# Minibinder variants against a Eubacteriales glutaredoxin family protein

Target, a glutaredoxin family protein from Eubacteriales: MKDITVYTSTTCSFCHMVKDYLDSKGLKYTEKNIAEDKEARMEMMKMGFTGVPVVIIGDEKILGYDKAKIDAALED

Starting binder: PKYSDDRLFDIFHEASEEIQANGMKKMSIADVRRIARRLRREAGMSRRDIERILSKIDPNLPAQEFLQALTREVMKFNQ

This is the structural model for those sequences.
């Protein structure tokens, strides 16, 4: 089972969509809220991302609610 | 860190939103200069450091990839 991490913020509608999608597939994930966790925000920026959601599946880093990329990363 | 992470986040987040809102495919020279000015004025980065960072980034990248690379390099420098 691949490790999944989701970077979110408190007021982020697309983040809800990502979480709902992963929940619908019965998948577990670590959530890091960049509004509450500066270290998580720094981690995200070091990867080059400055907006949420960011979905990390194994080695794949996906910006936004991109179902096609999420599905592809889950199949690898 | 030498410069505030909050200020850097705001600068890059707003730049990312502008790329998305305007459908930008490439960063023009003017776009890059605008970001550099914000890095100087709001984050206090020196012109020399900004020029060094920019020299490491492929100017032909699509706009969002250019911004992602710039963010990564600035965060490396700010370590």
């Amino acid at each position: 089972m691949k490790d999944i991490t989701v970077y979110t913020s408190t007021t982020c509608s697309f983040c809800h969509m990502v979480k709902d999608y992963l929940d619908s597939k019965g998948l577990k994930y670590t959530e890091k809220n960049i509004a509450e966790d500066k270290e998580a925000r720094m981690e995200m920026m070091k990867m080059g991302f400055t907006g949420v959601p960011v979905v990390i599946i194994g080695d794949e880093k996906i910006l936004g609610y991109d179902k096609a990329k999420i599905d592809a990363a889950l199949e690898d | 860190p030498k410069y505030s992470d909050d200020r850097l986040f705001d600068i890059f987040h707003e730049a990312s939103e502008e790329i998305q809102a305007n459908g930008m495919k490439k960063m023009s020279i003017a776009d890059v200069r605008r970001i550099a000015r914000r890095l100087r004025r709001e984050a206090g980065m020196s012109r020399r450091d900004i020029e060094r960072i920019l020299s490491k980034i492929d100017p032909n990248l699509p706009a969002q990839e250019f911004l992602q690379a710039l963010t990564r390099e600035v965060m490396k420098f700010n370590q």

All structures and binding outcomes here are computational predictions, and none comes from an assay.

## P1S

Under P1S, the binder's predicted affinity hardly moves. Neither proline nor serine at this N-terminal loop position keeps a steady contact with the target, so the starting design remains the baseline.

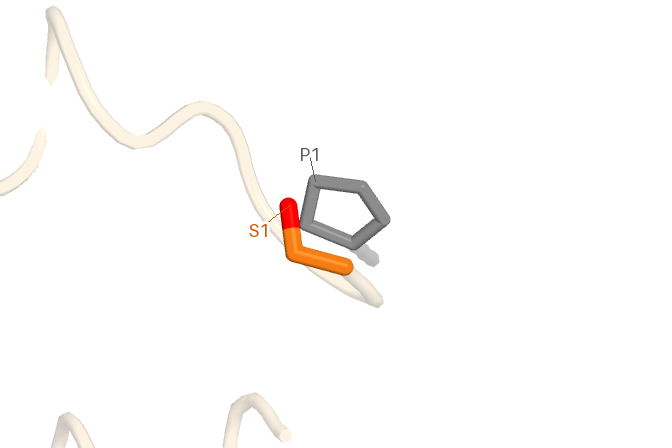
P1S, with no target residue near enough to draw; close-ups show old side chains in gray, new ones in orange and target residues in blue. Dashes in these pictures mark polar contacts in a single prediction; the description keeps to bonds found in a majority of the models.

## L8F, F9S and R72H

For the L8F/F9S/R72H variant, the interface is predicted to bind far worse, with no reliable docked pose. In the baseline's helix 1, L8 grazes target M45, while F9 rests against target I34, R41, M45 and T50. R72, in helix 4, lies on target M47 and G48. Replacing the broad F9 ring with a small polar serine is a plausible cause, though the changes are not separated. All are dropped.

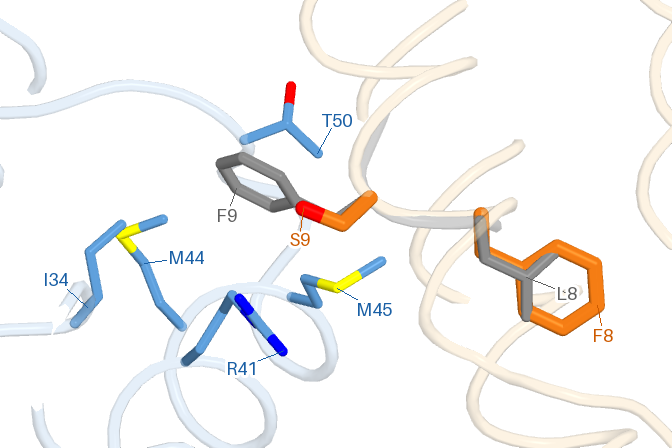
F9S and L8F, laid onto the earlier pose, near target I34, R41, M44, M45 and T50.

## F9Y and R72W

The F9Y/R72W variant's computed affinity appears lower than the baseline's. Y9 keeps target R41, M45 and T50 but loses I34. W72 stays on target M47, leaves G48 and hydrogen-bonds to the K46 backbone, while binder M75 picks up target M42. Either change could be responsible, and the pair is set aside.

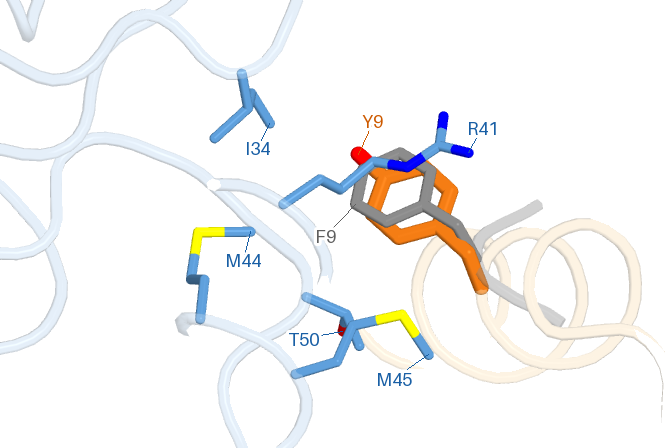
F9Y with target I34, R41, M44, M45 and T50.

## F12L, I29P and F77E

F12L, I29P and F77E, placed together in the baseline, shift predicted binding favorably. Only position 12, in helix 1, touches the target: leucine still lies against T50, although the backbone hydrogen bond to that residue is absent in this model. Positions 29 (helix 2) and 77 (helix 4) make no steady contact before or after. The contacts do not explain the gain, and all three changes enter the baseline without individual credit.

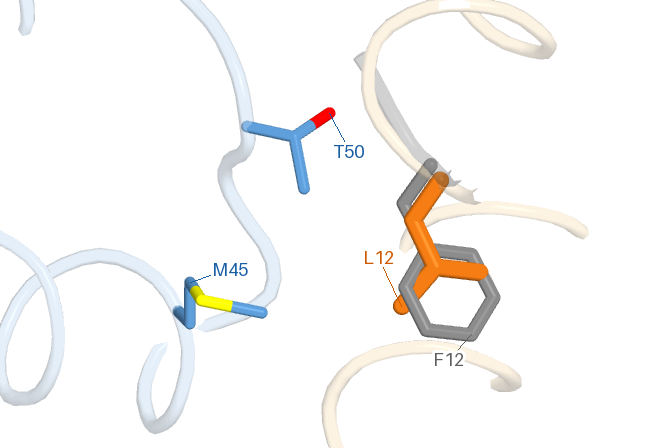
F12L beside target M45 and T50.

## Q68W

The binder receives Q68W, and the predicted outcome is a decline in binding. Q68, in helix 4, sits against target loop residues G48 and F49. Tryptophan keeps F49 and reaches L63 but gives up G48. Glycine leaves the backbone exposed to close approach, which may suit a slender glutamine better than a rigid indole. Q68 stays.

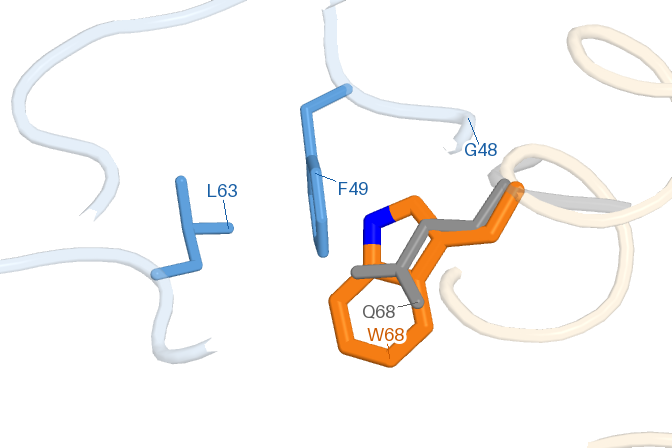
Q68W with target G48, F49 and L63.

## D5Q, R72E and Q79W

Under D5Q, R72E and Q79W, modelled affinity falls steeply. Position 5, in helix 1, stays on target M42, and the C-terminal residue 79 moves from skimming target K46 to resting on M42. E72 contacts target M47 and G48 but lacks the hydrogen bond that R72 makes to the M47 backbone in this baseline.

Binder Q68 now bonds to that backbone and T71 gains target T50, without rescuing the variant. Charge reversal at 72 is a reasonable but unisolated suspect. The baseline stands.

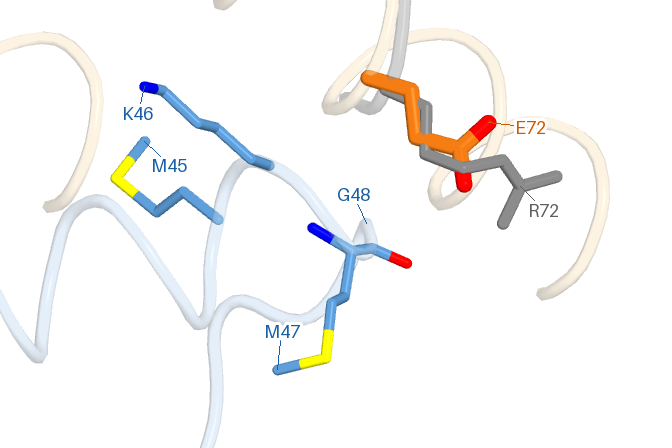
R72E with target M45, K46, M47 and G48.

## F9Y

For the F9Y variant, the interface is predicted to bind better. Tyrosine keeps the same target partners as phenylalanine: I34, R41, M45 and T50. Its hydroxyl may suit a patch that mixes nonpolar and polar groups, although no new hydrogen bond appears. The earlier F9Y/R72W decline may therefore reflect W72 or the different background. Y9 joins the baseline.

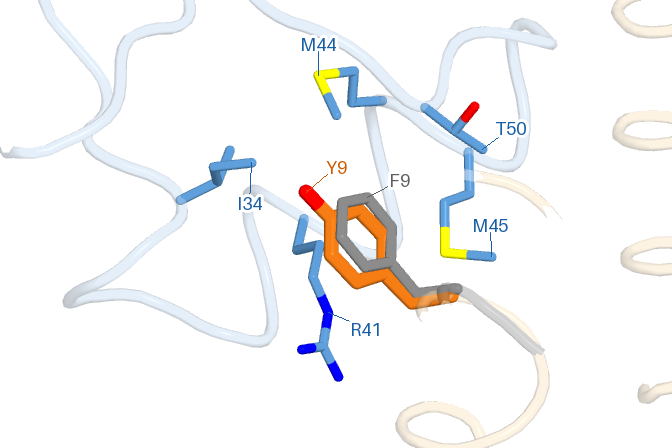
F9Y among target I34, R41, M44, M45 and T50.

## Y9E

The Y9E variant's predicted affinity appears far lower than the baseline's, and the binder finds no dependable placement. Glutamate might seem a match for target R41, but it removes the ring that also covers I34, M45 and T50. The site probably needs broad nonpolar coverage more than a complementary charge. Y9 is retained.

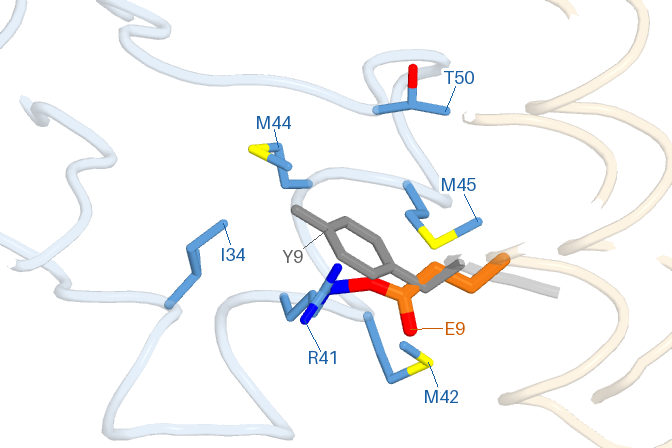
Y9E with target I34, R41, M42, M44, M45 and T50.

## R72H

R72H, placed alone in the baseline, shifts computed binding unfavorably. Histidine forms a hydrogen bond to the target K46 backbone but loses arginine's packing against M47 and G48. Arginine's reach and positive charge may both matter here, and the new bond does not appear to compensate. R72 remains.

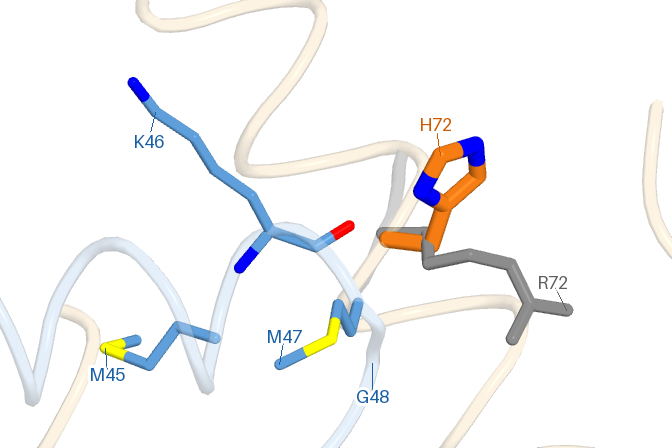
R72H with target M45, K46, M47 and G48.

## L8F, M75I and Q79I

The binder receives L8F, M75I and Q79I, and the predicted outcome is a large decline. F8 only brushes target M45, as leucine does. In helix 4, M75 spans target M42, M45 and K46, whereas the shorter, branched isoleucine misses K46. I79 also loses glutamine's faint touch on K46. Reduced coverage of this target helix may contribute, but no single change can be blamed. None is kept.

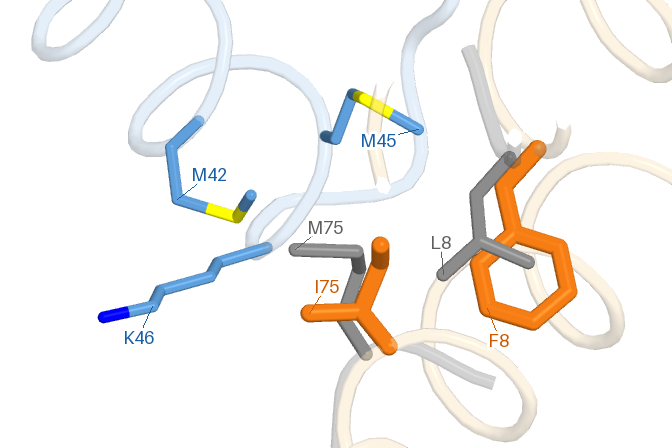
M75I and L8F with target M42, M45 and K46.

## Q68Y and T71S

Under Q68Y and T71S, predicted affinity drops sharply, and the docked arrangement becomes uncertain. In the baseline, Q68 meets target G48 and F49, and T71, a helical turn away, meets M45 and G48. Tyrosine adds bulk while serine removes a methyl group, so either could disturb the fit around G48. Both are discarded.

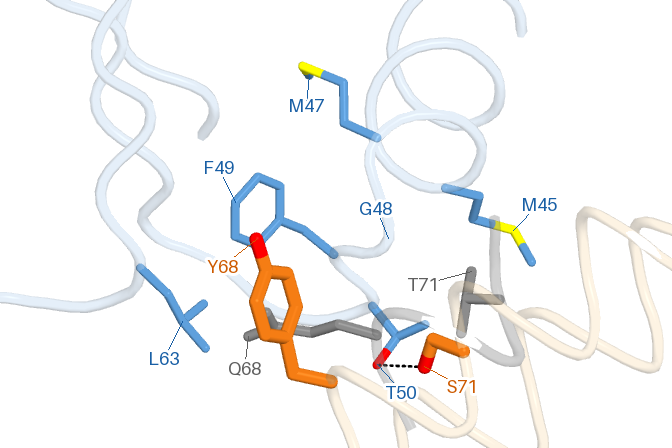
Q68Y and T71S with target M45, M47, G48, F49, T50 and L63.

## Y9W and M75F

For the Y9W/M75F variant, the interface is expected to bind worse. W9 keeps tyrosine's partners and adds target M44, while F75 retains target M42, M45 and K46. However, binder D6 loses its salt bridge to target K38. The larger side chains may displace helix 1 enough to cost that pairing. The baseline is unchanged.

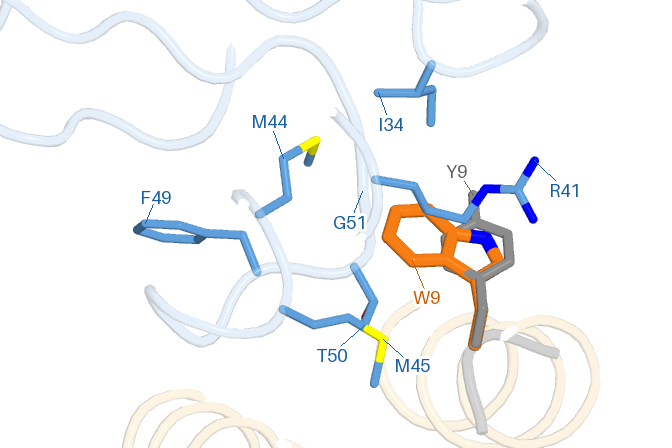
Y9W with target I34, R41, M44, M45, F49, T50 and G51.

## D5E and I57V

The D5E/I57V variant's computed affinity appears higher than the baseline's. E5 rests on target M42 as aspartate does, the loop position 57 has no steady target contact either way, and binder M75 loses M42. Glutamate is longer and generally more favorable in a helix, which could help, but the contacts offer no clear explanation. Both changes are carried forward.

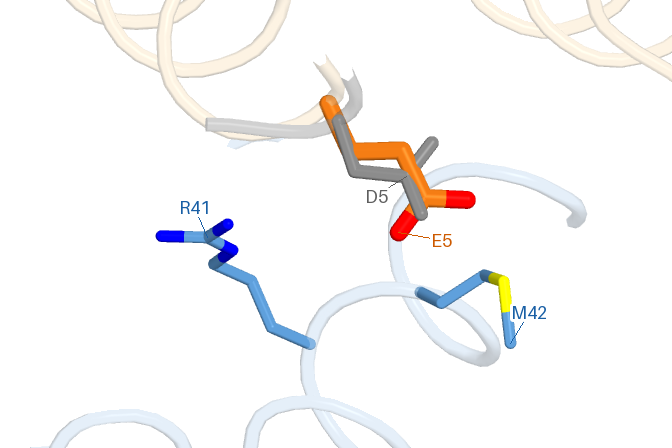
D5E beside target R41 and M42.

## Y9F, S16R and G23A

Y9F, S16R and G23A, placed in the baseline, shift predicted binding unfavorably. F9 loses target I34. R16, in helix 1, extends serine's glancing contact with target T50 to G51 and L63, but only lightly, and the loop position 23 stays off the interface.

Binder L12 loses both its packing and its backbone hydrogen bond to target T50, a bond present in this baseline, and binder Q64 leaves target L63. These losses suggest a less snug fit, and the changes are dropped.

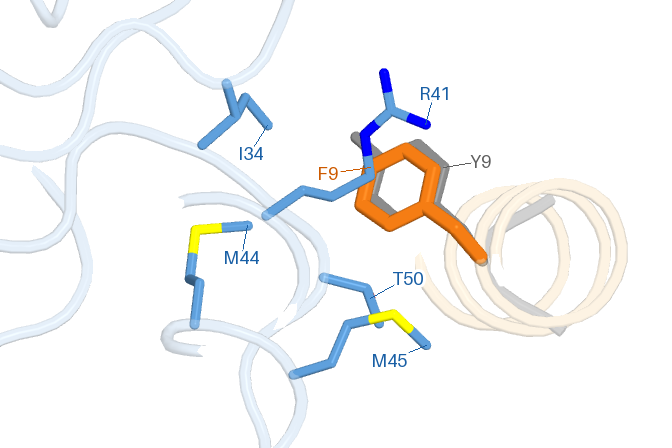
Y9F with target I34, R41, M44, M45 and T50.

## E5P and R72L

The binder receives E5P and R72L, and the modelled outcome is a steep decline in binding. P5 still meets target M42, L72 still meets M47 and G48, and binder T71 gains target T50. Leucine's side chain cannot replace arginine's hydrogen bond to the M47 backbone, and proline may alter the start of helix 1. Their effects are not separated, and neither is adopted.

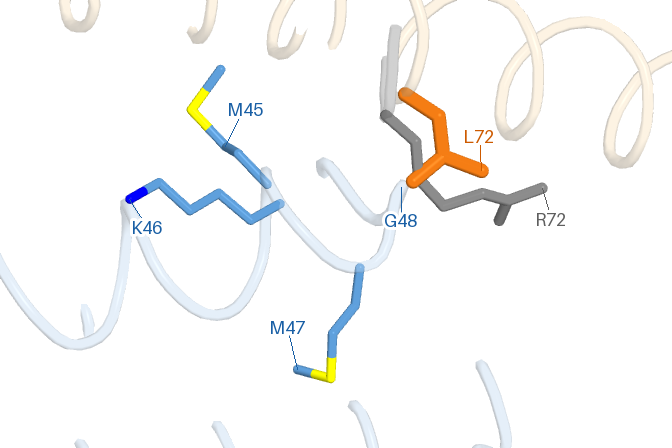
R72L with target M45, K46, M47 and G48.

## Y9F and D10E

Under Y9F and D10E, predicted affinity moves downward. F9 keeps all of tyrosine's target partners, position 10 in helix 1 has no steady contact before or after, and binder T71 gains target T50. The contacts do not account for the decline, but it agrees with the advantage of tyrosine seen with F9Y alone. The baseline stands.

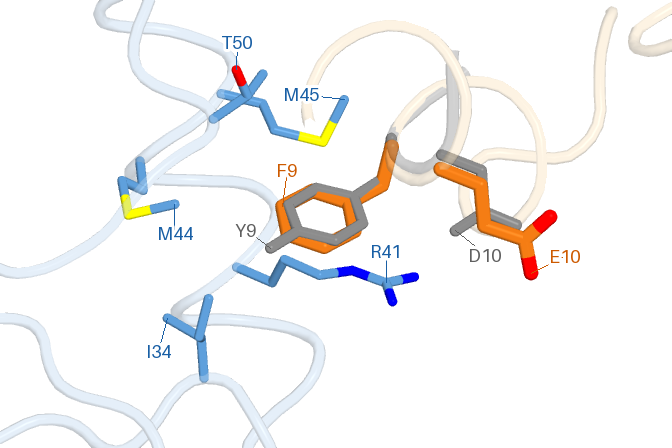
Y9F and D10E with target I34, R41, M44, M45 and T50.

## I11A

For the I11A variant, the interface is predicted to bind about the same. Neither side chain at this helix 1 position engages the target steadily. Binder T71 again gains target T50, with no evident benefit, and I11 stays.

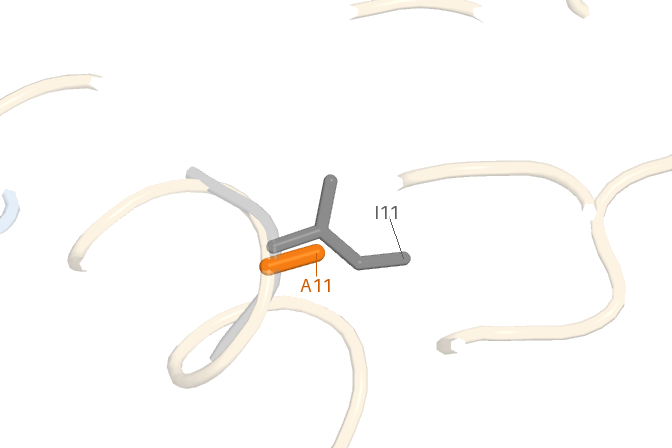
I11A, with no target residue close enough to draw.

## D6P, L12N and M75I

The D6P/L12N/M75I variant's predicted affinity appears far lower than the baseline's, with no trustworthy bound pose. Proline removes the D6 carboxylate that pairs with target K38 and R41. Asparagine puts a polar group where L12 lies against target T50, and isoleucine shortens the side chain resting on M45 and K46. Any of these could contribute, and none is carried forward.

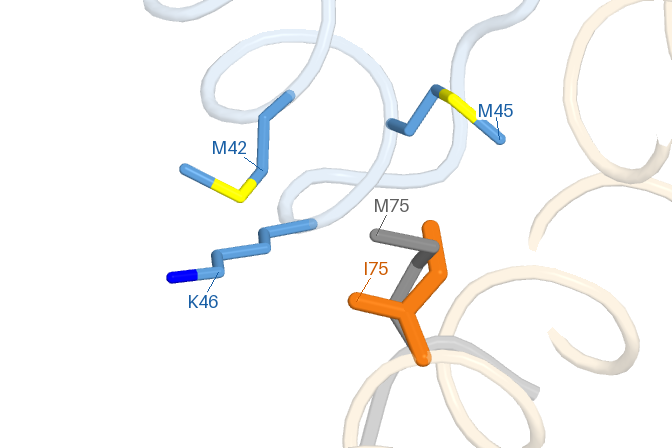
M75I, laid onto the earlier pose, with target M42, M45 and K46.

## The final design and what the target favors

The best design carries D5E, F9Y, F12L, I29P, I57V and F77E. It has a confidently modelled interface and is predicted to bind far better than the starting binder.

Final binder: PKYSEDRLYDILHEASEEIQANGMKKMSPADVRRIARRLRREAGMSRRDIERILSKVDPNLPAQEFLQALTREVMKENQ

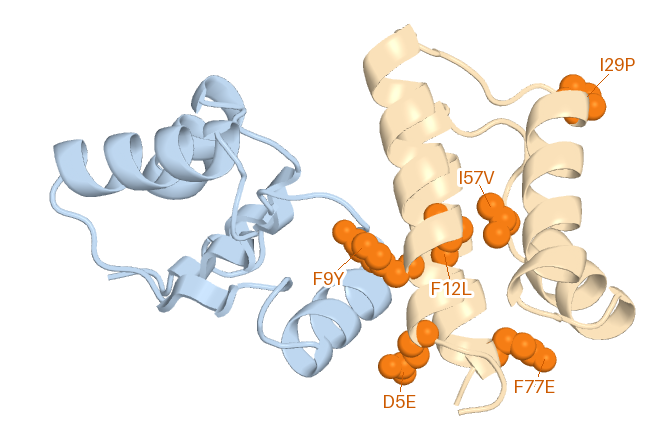
The final complex, with the target pale blue, the binder pale orange and side chains that differ from the start as orange spheres.

The predictions favor an interface carried by binder helices 1 and 4. On helix 1, the clearest preference is an aromatic ring at position 9, ideally tyrosine, covering target I34, R41, M45 and T50. Around it, the favored design has acidic D6 paired with target K38 and R41, E5 against M42, and nonpolar L12 against T50. Binder H13 and the L12 backbone also hydrogen-bond to T50. These surrounding residues are not tested individually.

On helix 4, the predictions favor slender Q68 and compact T71 around target G48, long R72 along M47 and G48 with a hydrogen bond to the M47 backbone, and flexible, nonpolar M75 against M45 and K46. Binder Q64 adds contact with target L63.

Single changes argue against glutamate at 9, tryptophan at 68 and histidine at 72. Combined changes also caution against serine or tryptophan at 9, other replacements for R72 or M75, and proline at 5 or 6. Extra bulk or an added contact does not by itself improve predicted binding.